# Fitting a minibinder to a NifB/NifX family protein

An isoleucine sits on a strand of this target, offering its branched, greasy side chain to an approaching binder. Around it lie helices carrying aromatic, basic and acidic residues. The target is a NifB/NifX family molybdenum-iron cluster-binding protein from Acetobacterium, or possibly one domain of it, and the binder is a helical miniprotein of 93 residues. The structures and binding effects described here may be plausible, but all are computed and none is measured.

Target sequence: MRIAAVSSDGKLINQHFGQARDFYIFDIMNEGYKFLGIRTGKPFCSGGEHDDGELYNAVDLISDCDYLLAVQVGHGAQKELKNHGIMVKITRGIFKDCLYAFYKELETEGLIERKGA

Starting binder: SLPEKLNDGLGPFRSFMPFRDQQRIFDALDELDEDPTAKVLKKVMKTIAKIYKKNGLAEDMAEFLKKAAKQGQSDEVKEVLEDAGEELVAANN

This is the structural model for those sequences.
Amino acid sequence: MRIAAVSSDGKLINQHFGQARDFYIFDIMNEGYKFLGIRTGKPFCSGGEHDDGELYNAVDLISDCDYLLAVQVGHGAQKELKNHGIMVKITRGIFKDCLYAFYKELETEGLIERKGA
Amino acid sequence: SLPEKLNDGLGPFRSFMPFRDQQRIFDALDELDEDPTAKVLKKVMKTIAKIYKKNGLAEDMAEFLKKAAKQGQSDEVKEVLEDAGEELVAANN
């Protein structure tokens, strides 16, 4: 029910997880979603270079989230997110549209629950 | 690694897929990561190809696989990738 969205502009989900600085945090509920704030980290993948220490920092930064929405996530990063109970949805577009569409998917699949249920 | 290369090259198309299909692709690539043999690669390519076909992306996947087969792969891996690419365009389902 808690989602981290990767964005460079606060309007669109438009970034690769490894290039992300800002994570926009939302709680999703039956009746809509609630913006909780922005968490800022350091990119861990740039120009083909990968920093495992910064990957772990980024995952820790959003470790209370159940889902990550980004335009792309590397395979190793997705494994690390999964190890922290964070599932990945690859998506792009306006926050409102992406969050609503994803909530509907989770509802249809019976997957709406917080980490550690 | 090959799972990372497959993930990166095929990744841009996943935004057009349902969440469950995206998870199935990740699970398949993770299976290959845990057991990086040509046998497992063949199994994984069949699984992912079915998902791309279902989502109208068979030609896009086939084009990537042909390029990937030419990029420093062992002969065995190259053959698996080429066969998967050919099956994608030959099987019109």

The binder's first helix meets target residues Gln72, Val73 and His75 and, with the following loop, touches that isoleucine, Ile90. Its second helix runs from the target's Phe102 and Glu109 past Ile90 to Lys79 and Lys82. In each round, a script changes the parent sequence, meaning the best binder so far, and the variant is compared with it.

## Round 1: N7L+F19M

Does N7L+F19M increase binding, decrease it or leave it unchanged? Predicted binding decreases sharply, so the parent sequence stays.

Asn7, in the binder's first helix, hydrogen bonds with target Gln72 and the backbone of Val73. Leucine still rests against target His75 but loses those bonds. In the second helix, binder Phe19 nestles among the target's Tyr67, Met87, Lys89, Phe102, Leu106 and Leu111, and methionine gives up Met87 and both leucines. The binder also shifts position. Lost hydrogen bonds and a less well filled hydrophobic patch could both contribute.

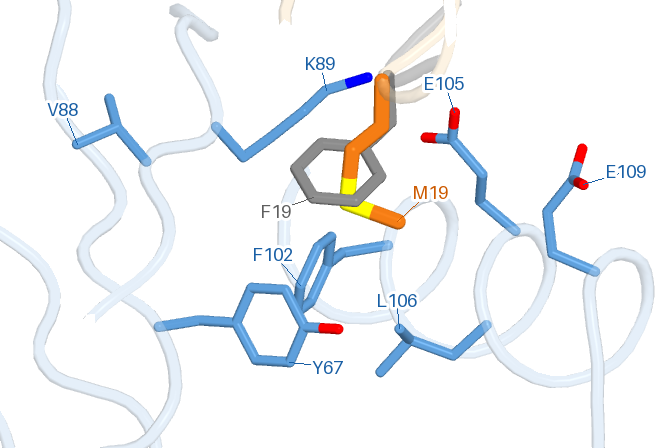
F19M near target Tyr67, Lys89, Phe102 and Leu106, with the old side chain gray, the new one orange and target residues blue. Dashes in these pictures mark polar contacts in a single prediction; the text follows the consensus of the predictions, so the two can differ.

## Round 2: E4G+P18R+F26V

Is E4G+P18R+F26V tolerated without loss of affinity? No, the variant is predicted to be far worse, and it finds no reliable placement on the target.

Binder Glu4, in the first helix, and Pro18, in a loop, only graze the target. Phe26, in the second helix, lies against target His75, Gln78, Lys79 and Lys82. Valine probably cannot cover the same surface, though adding a flexible glycine and removing a rigid proline could also unsettle the binder.

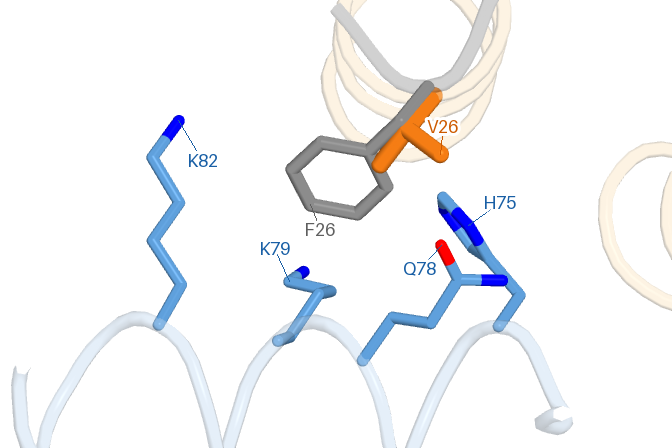
F26V beside target His75, Gln78, Lys79 and Lys82.

## Round 3: M17R+F19Y+Q22Y

Is M17R+F19Y+Q22Y bad news for binding? Yes, predicted binding suffers badly, and no convincing complex emerges.

The binder's loop residue Met17 merely brushes target Lys89, where arginine would bring like charges together. Tyrosine at 19 adds a hydroxyl to a largely hydrophobic setting. Binder Gln22, in the second helix, touches target Ile90 and hydrogen bonds to its backbone, an arrangement a bulky tyrosine is unlikely to copy. Any of these could be responsible.

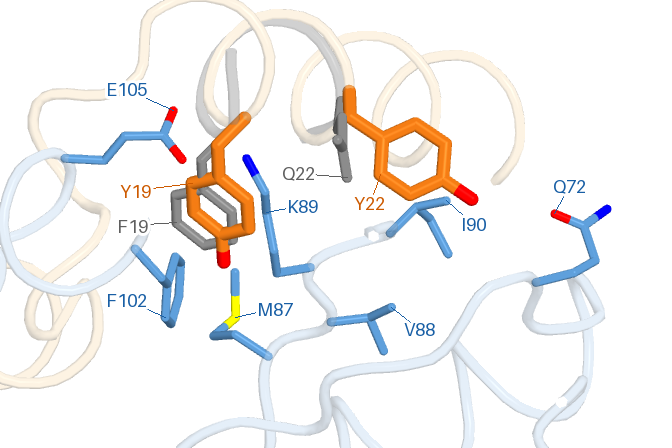
F19Y and Q22Y, overlaid on the parent's pose, near target Lys89, Ile90 and Phe102.

## Round 4: R14L+S15Q

What is the verdict on R14L+S15Q: help, hindrance or neither? It is a predicted help, and the variant becomes the parent sequence.

Binder positions 14 and 15, where the first helix gives way to a loop, touch target Ile90 both before and after. Leucine is a natural hydrophobic partner for isoleucine, and glutamine offers more surface than serine, so a better fit is a reasonable inference. Elsewhere, binder Pro3 and Glu4 settle against target His75, while binder Phe26 leaves His75, Lys79 and Lys82 and picks up Val88.

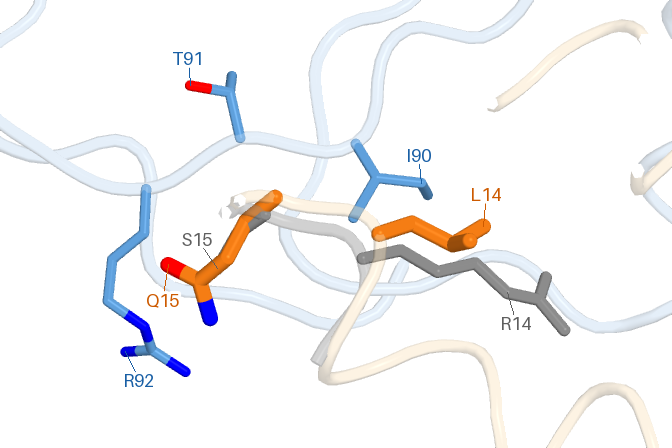
R14L and S15Q beside target Ile90, Thr91 and Arg92.

## Round 5: E34K+Q73H

How does E34K+Q73H fare against the parent sequence? It fares about equally in the prediction and is not kept.

Binder position 34, in the second helix, and position 73, in a loop, make no lasting contact with the target in either form. That may be why even a charge reversal passes unnoticed.

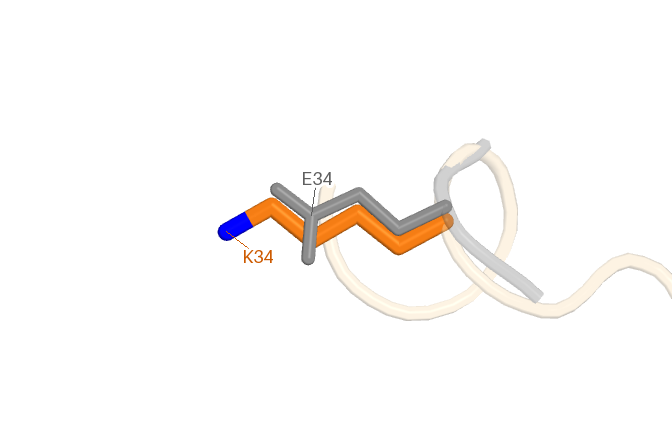
E34K, with no target residue near enough to draw.

## Round 6: A49G+Y52F+G85A

Does A49G+Y52F+G85A raise binding, lower it or leave it alone? Predicted binding rises, and all three changes join the parent sequence.

Binder positions 49 and 52 lie in the third helix and 85 in the fifth. None engages the target before or after, so contacts do not explain the gain. Alanine generally suits a helix better than glycine, but this variant makes that swap in both directions, and no single change can take the credit.

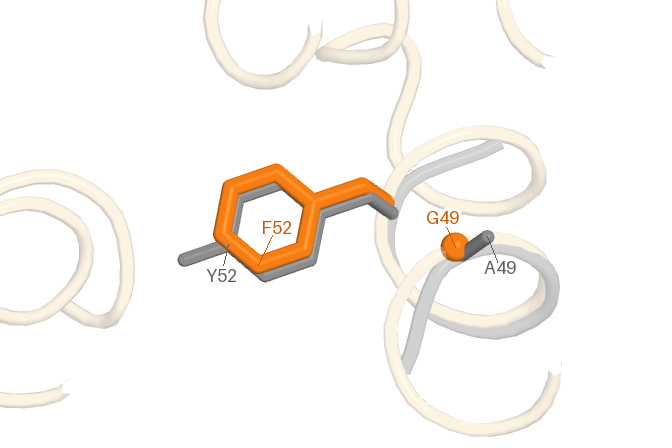
A49G and Y52F, with no target residue close enough to show.

## Round 7: V44S+E59K+Q71E

Can the binder take V44S+E59K+Q71E without losing affinity? Yes, predicted affinity is about unchanged, and the parent sequence stays.

These positions sit in the binder's third helix, fourth helix and a loop. They alter polarity and charge, but neither the old nor the new side chains hold on to the target.

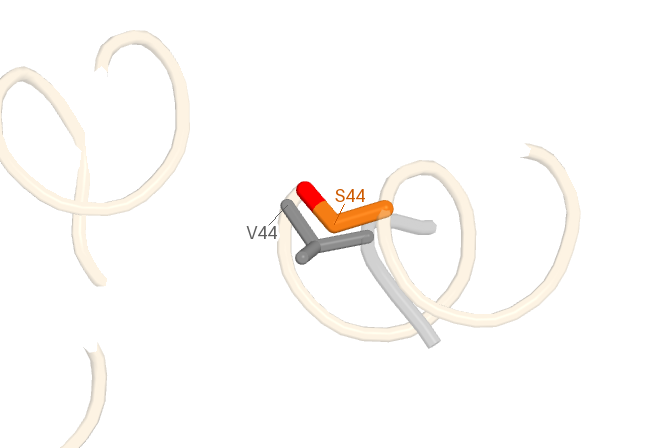
V44S, with no target residue in drawing range.

## Round 8: V89A+N92H

Does V89A+N92H spell trouble for binding? No, the prediction is essentially neutral, and the changes are left behind.

Both belong to the binder's fifth helix. Shrinking the valine and replacing the asparagine with a ring neither makes nor breaks a persistent contact with the target.

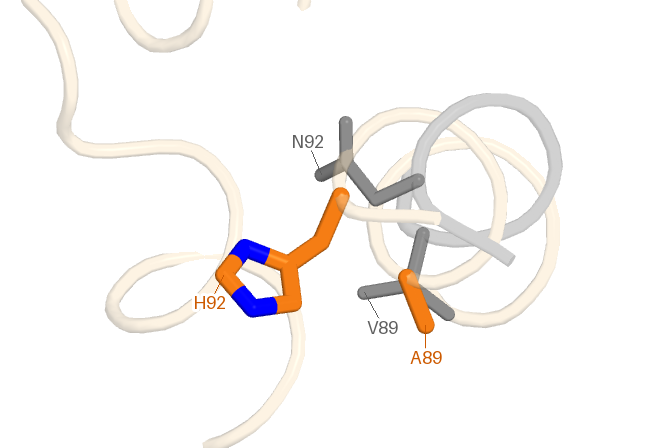
V89A and N92H, without any target residue nearby to draw.

## Round 9: E34K+S74P

Is E34K+S74P a help, a hindrance or neither? Neither, really, according to the prediction, so the parent sequence stands.

Binder position 34 and loop position 74 remain out of steady reach of the target. Binder Phe19 loses touch with target Leu111, apparently at little cost.

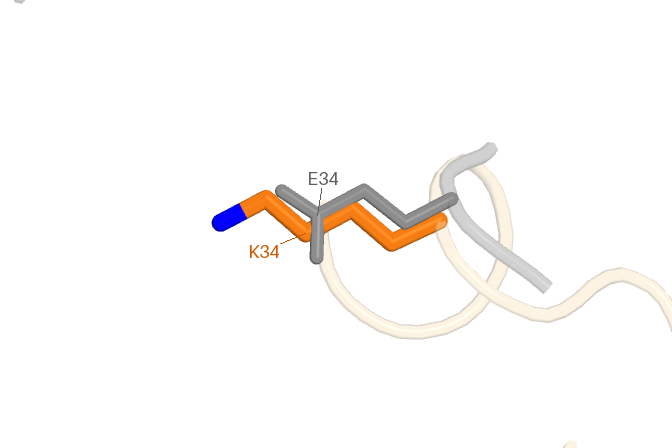
E34K, with no target residue close enough to include.

## Round 10: Q15M+F19L+Q22M

How does Q15M+F19L+Q22M compare with the parent sequence? It is predicted to fare far worse and is dropped.

Binder Met15 keeps target Ile90 and adds Arg92. Leu19, however, retains Met87 and Lys89 while losing the target's Tyr67, Phe102, Leu106 and Leu111. Binder Met22 touches target Lys89 and Ile90 but cannot make glutamine's hydrogen bond to the Ile90 backbone. Neighboring Gln23 also loses a bond to the backbone of target Val88. Extra greasy side chains seem a poor exchange for an aromatic fit and well-placed polar bonds.

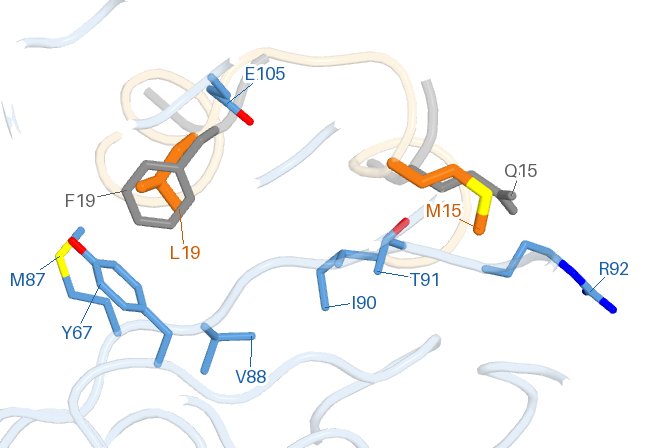
F19L and Q15M near target Tyr67, Met87, Ile90 and Arg92.

## Round 11: E34K+G56K+Q71E

Does binding go up, go down or hold steady with E34K+G56K+Q71E? It is predicted to hold roughly steady, and nothing is carried forward.

The new charges fall in the binder's second helix and its loops. Like the residues they replace, they find no consistent partner on the target.

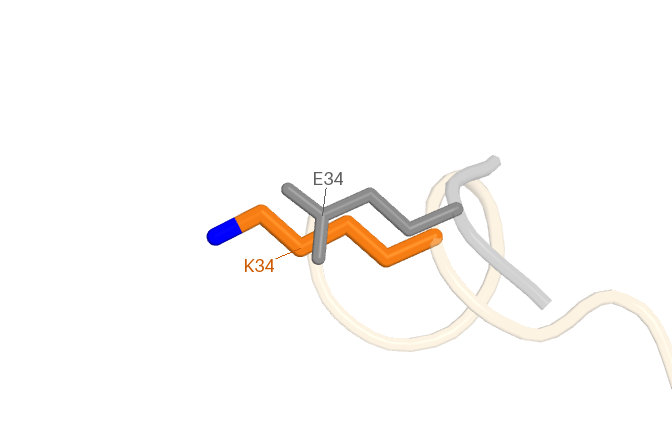
E34K, with no target residue within drawing distance.

## Round 12: Q15V+F26W+T37S

Does affinity survive Q15V+F26W+T37S intact? No, predicted affinity falls, and the parent sequence stays.

Binder Val15 trades target Ile90 for Thr91 and Arg92. Trp26 touches the same target residues that Phe26 now does, Gln78, Val88 and Ile90, so the larger ring gains no new partner. Binder loop position 37 stays clear of the interface. Binder Asn7 also loses its hydrogen bond with target Gln72. That loss and the move away from Ile90 may matter, though a cost from tryptophan's bulk cannot be excluded.

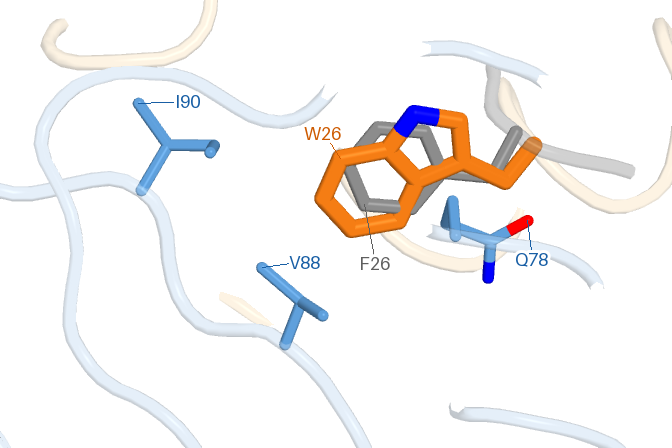
F26W against target Gln78, Val88 and Ile90.

## Round 13: Q22K+F26N

Is Q22K+F26N bad news at the interface? Yes, predicted binding suffers greatly, and the model cannot place the binder with confidence.

In the parent sequence, binder Gln22 and Phe26 both meet target Ile90. Lysine replaces a backbone-bonding amide with a positive charge near target Lys89, while asparagine puts a small polar group where a ring covered target Val88 and Ile90. Together they probably undermine the middle of the interface.

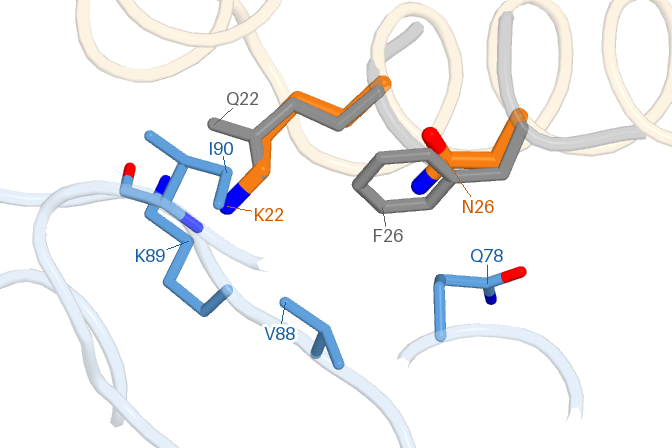
Q22K and F26N, overlaid on the parent's pose, near target Gln78, Val88, Lys89 and Ile90.

## Round 14: E76D+N92H

Would E76D+N92H help binding, hinder it or do neither? Neither, the model suggests, and the parent sequence is retained.

Both positions are in the binder's fifth helix, with no regular target contact before or after. Aspartate also preserves glutamate's charge.

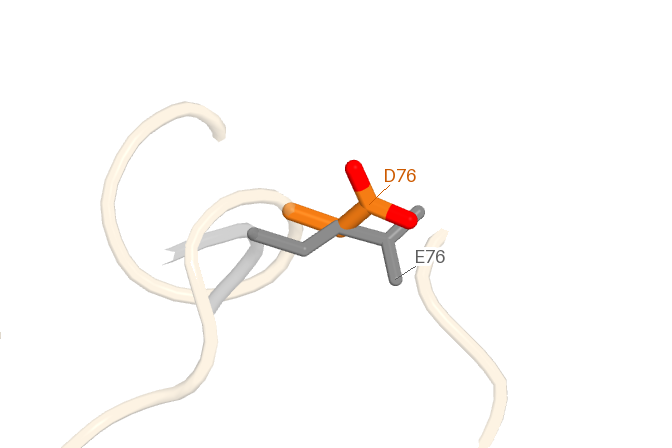
E76D, with no target residue near enough to appear.

## Round 15: E4Q+N7E+F19L

How does E4Q+N7E+F19L do against the parent sequence? It does far worse in the prediction and is discarded.

Binder Gln4 keeps glutamate's contact with target His75. Glu7 hydrogen bonds to His75 but gives up asparagine's bonds with target Gln72 and Val73. Unlike an amide, a charged carboxylate cannot donate a hydrogen bond. Binder Leu19 keeps its backbone bond to target Glu105, but its side chain rests only on Lys89. New contacts from binder Asp8 to target Gln72, and binder Gln15 to target Arg92, evidently do not compensate.

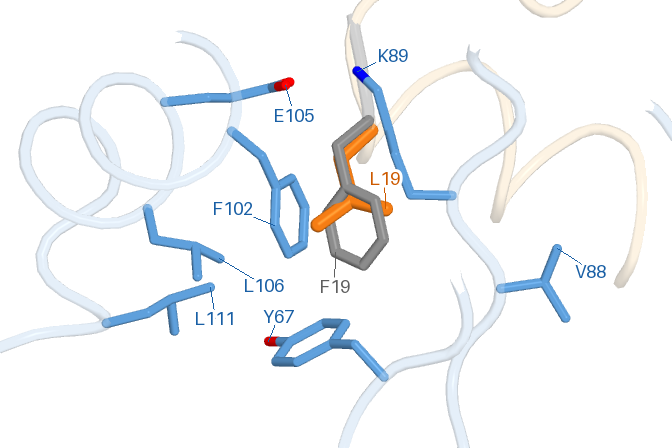
F19L amid target Tyr67, Lys89, Phe102, Leu106 and Leu111.

## Round 16: Q15K+G49A

Does Q15K+G49A strengthen binding, weaken it or leave it unchanged? Predicted binding is about unchanged, so the variant is not adopted.

Binder Lys15 rests on target Ile90 as glutamine did, plausibly using its long hydrocarbon stem. G49A restores the binder's original alanine away from the interface, which hints that glycine there was not essential to the gain in round 6.

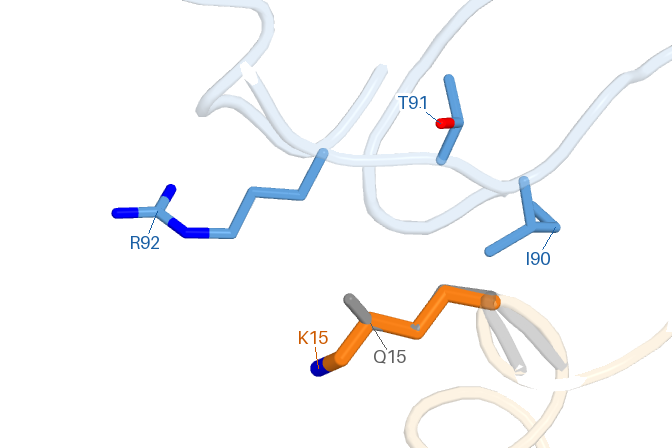
Q15K beside target Ile90, Thr91 and Arg92.

## Round 17: L14I+F19Y+L29T

Is L14I+F19Y+L29T tolerated with no drop in affinity? No, the prediction is far worse, with no trustworthy bound arrangement.

Isoleucine reshapes binder position 14, which lies against target Ile90. Threonine replaces Leu29, a second-helix residue that only skims target His75. Both are branched near the backbone and suit helices less well than leucine. Tyr19 has now appeared twice in variants that lose their placement, casting suspicion on its hydroxyl without isolating it.

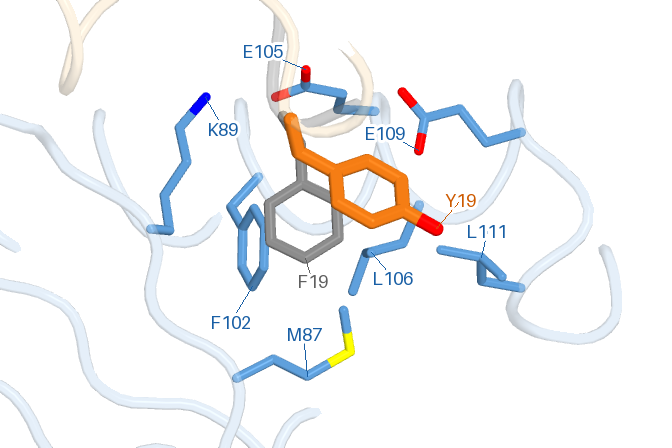
F19Y, overlaid on the parent's pose, near target Met87, Phe102, Leu106 and Leu111.

## Round 18: F19H+R20S

Should we expect trouble from F19H+R20S? Yes, predicted binding drops steeply, and the parent sequence stays.

Binder His19 keeps the backbone bond to target Glu105, but its smaller, more polar ring lies against Phe102 alone. Binder Ser20 hydrogen bonds to target Glu109, replacing arginine's salt bridge and close packing. Binder Asn7 gains a bond to target Gln78, which seems too little to offset these losses.

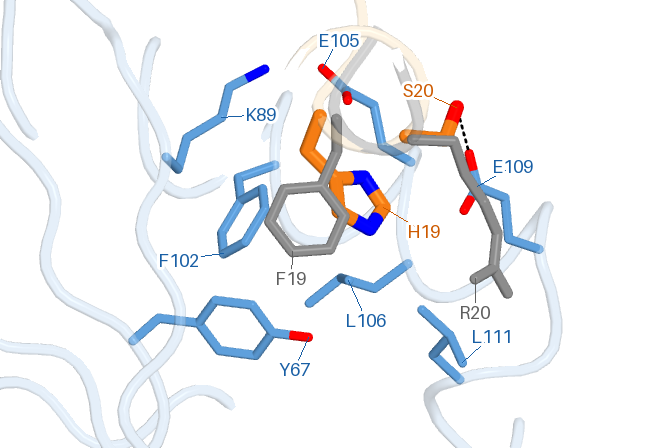
F19H and R20S near target Phe102, Glu105, Leu106 and Glu109.

## What this target wants

The best design comes from round 6 and carries R14L+S15Q+A49G+Y52F+G85A. It is predicted to bind far better than the starting design, with a confidently modelled interface.

Final binder: SLPEKLNDGLGPFLQFMPFRDQQRIFDALDELDEDPTAKVLKKVMKTIGKIFKKNGLAEDMAEFLKKAAKQGQSDEVKEVLEDAAEELVAANN

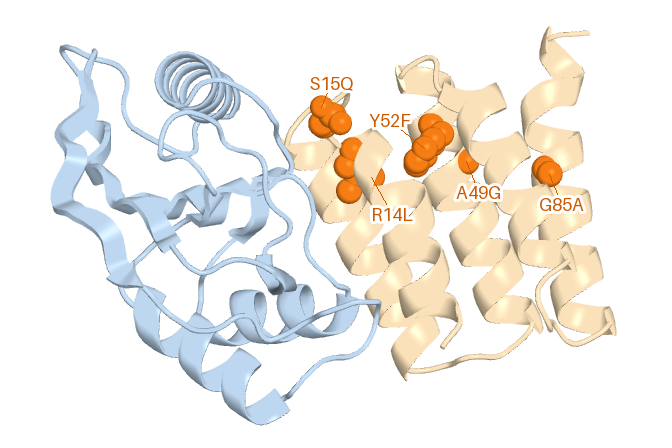
The final complex, with the target pale blue, the binder pale orange and side chains that differ from the start as orange spheres.

The predictions favor phenylalanine at binder position 19, among the target's Tyr67, Met87, Lys89, Phe102, Leu106 and Leu111. Every variant with methionine, leucine, tyrosine or histidine there does far worse, although each carries other changes too. Around target Ile90, they favor a binder with leucine at 14, a long side chain such as glutamine or lysine at 15, and phenylalanine at 26. Variants with a smaller or larger residue at 26 all fall behind.

They also favor keeping the binder's amides, Asn7 and Gln22, which bond to the target's backbone at Val73 and Ile90. Binder Gln23 adds a similar bond to Val88. Complementary charges complete the modelled interface: binder Arg20 pairs with target Glu109, Asp27 and Asp30 with Lys82, and Asp33 with Lys79, though those aspartates are never varied.

Changes away from the interface are mostly neutral, with one unexplained gain. The moves to avoid, on these predictions, are shrinking the binder's contacting aromatic rings, making them more polar, and trading away the amides that hold the target's backbone.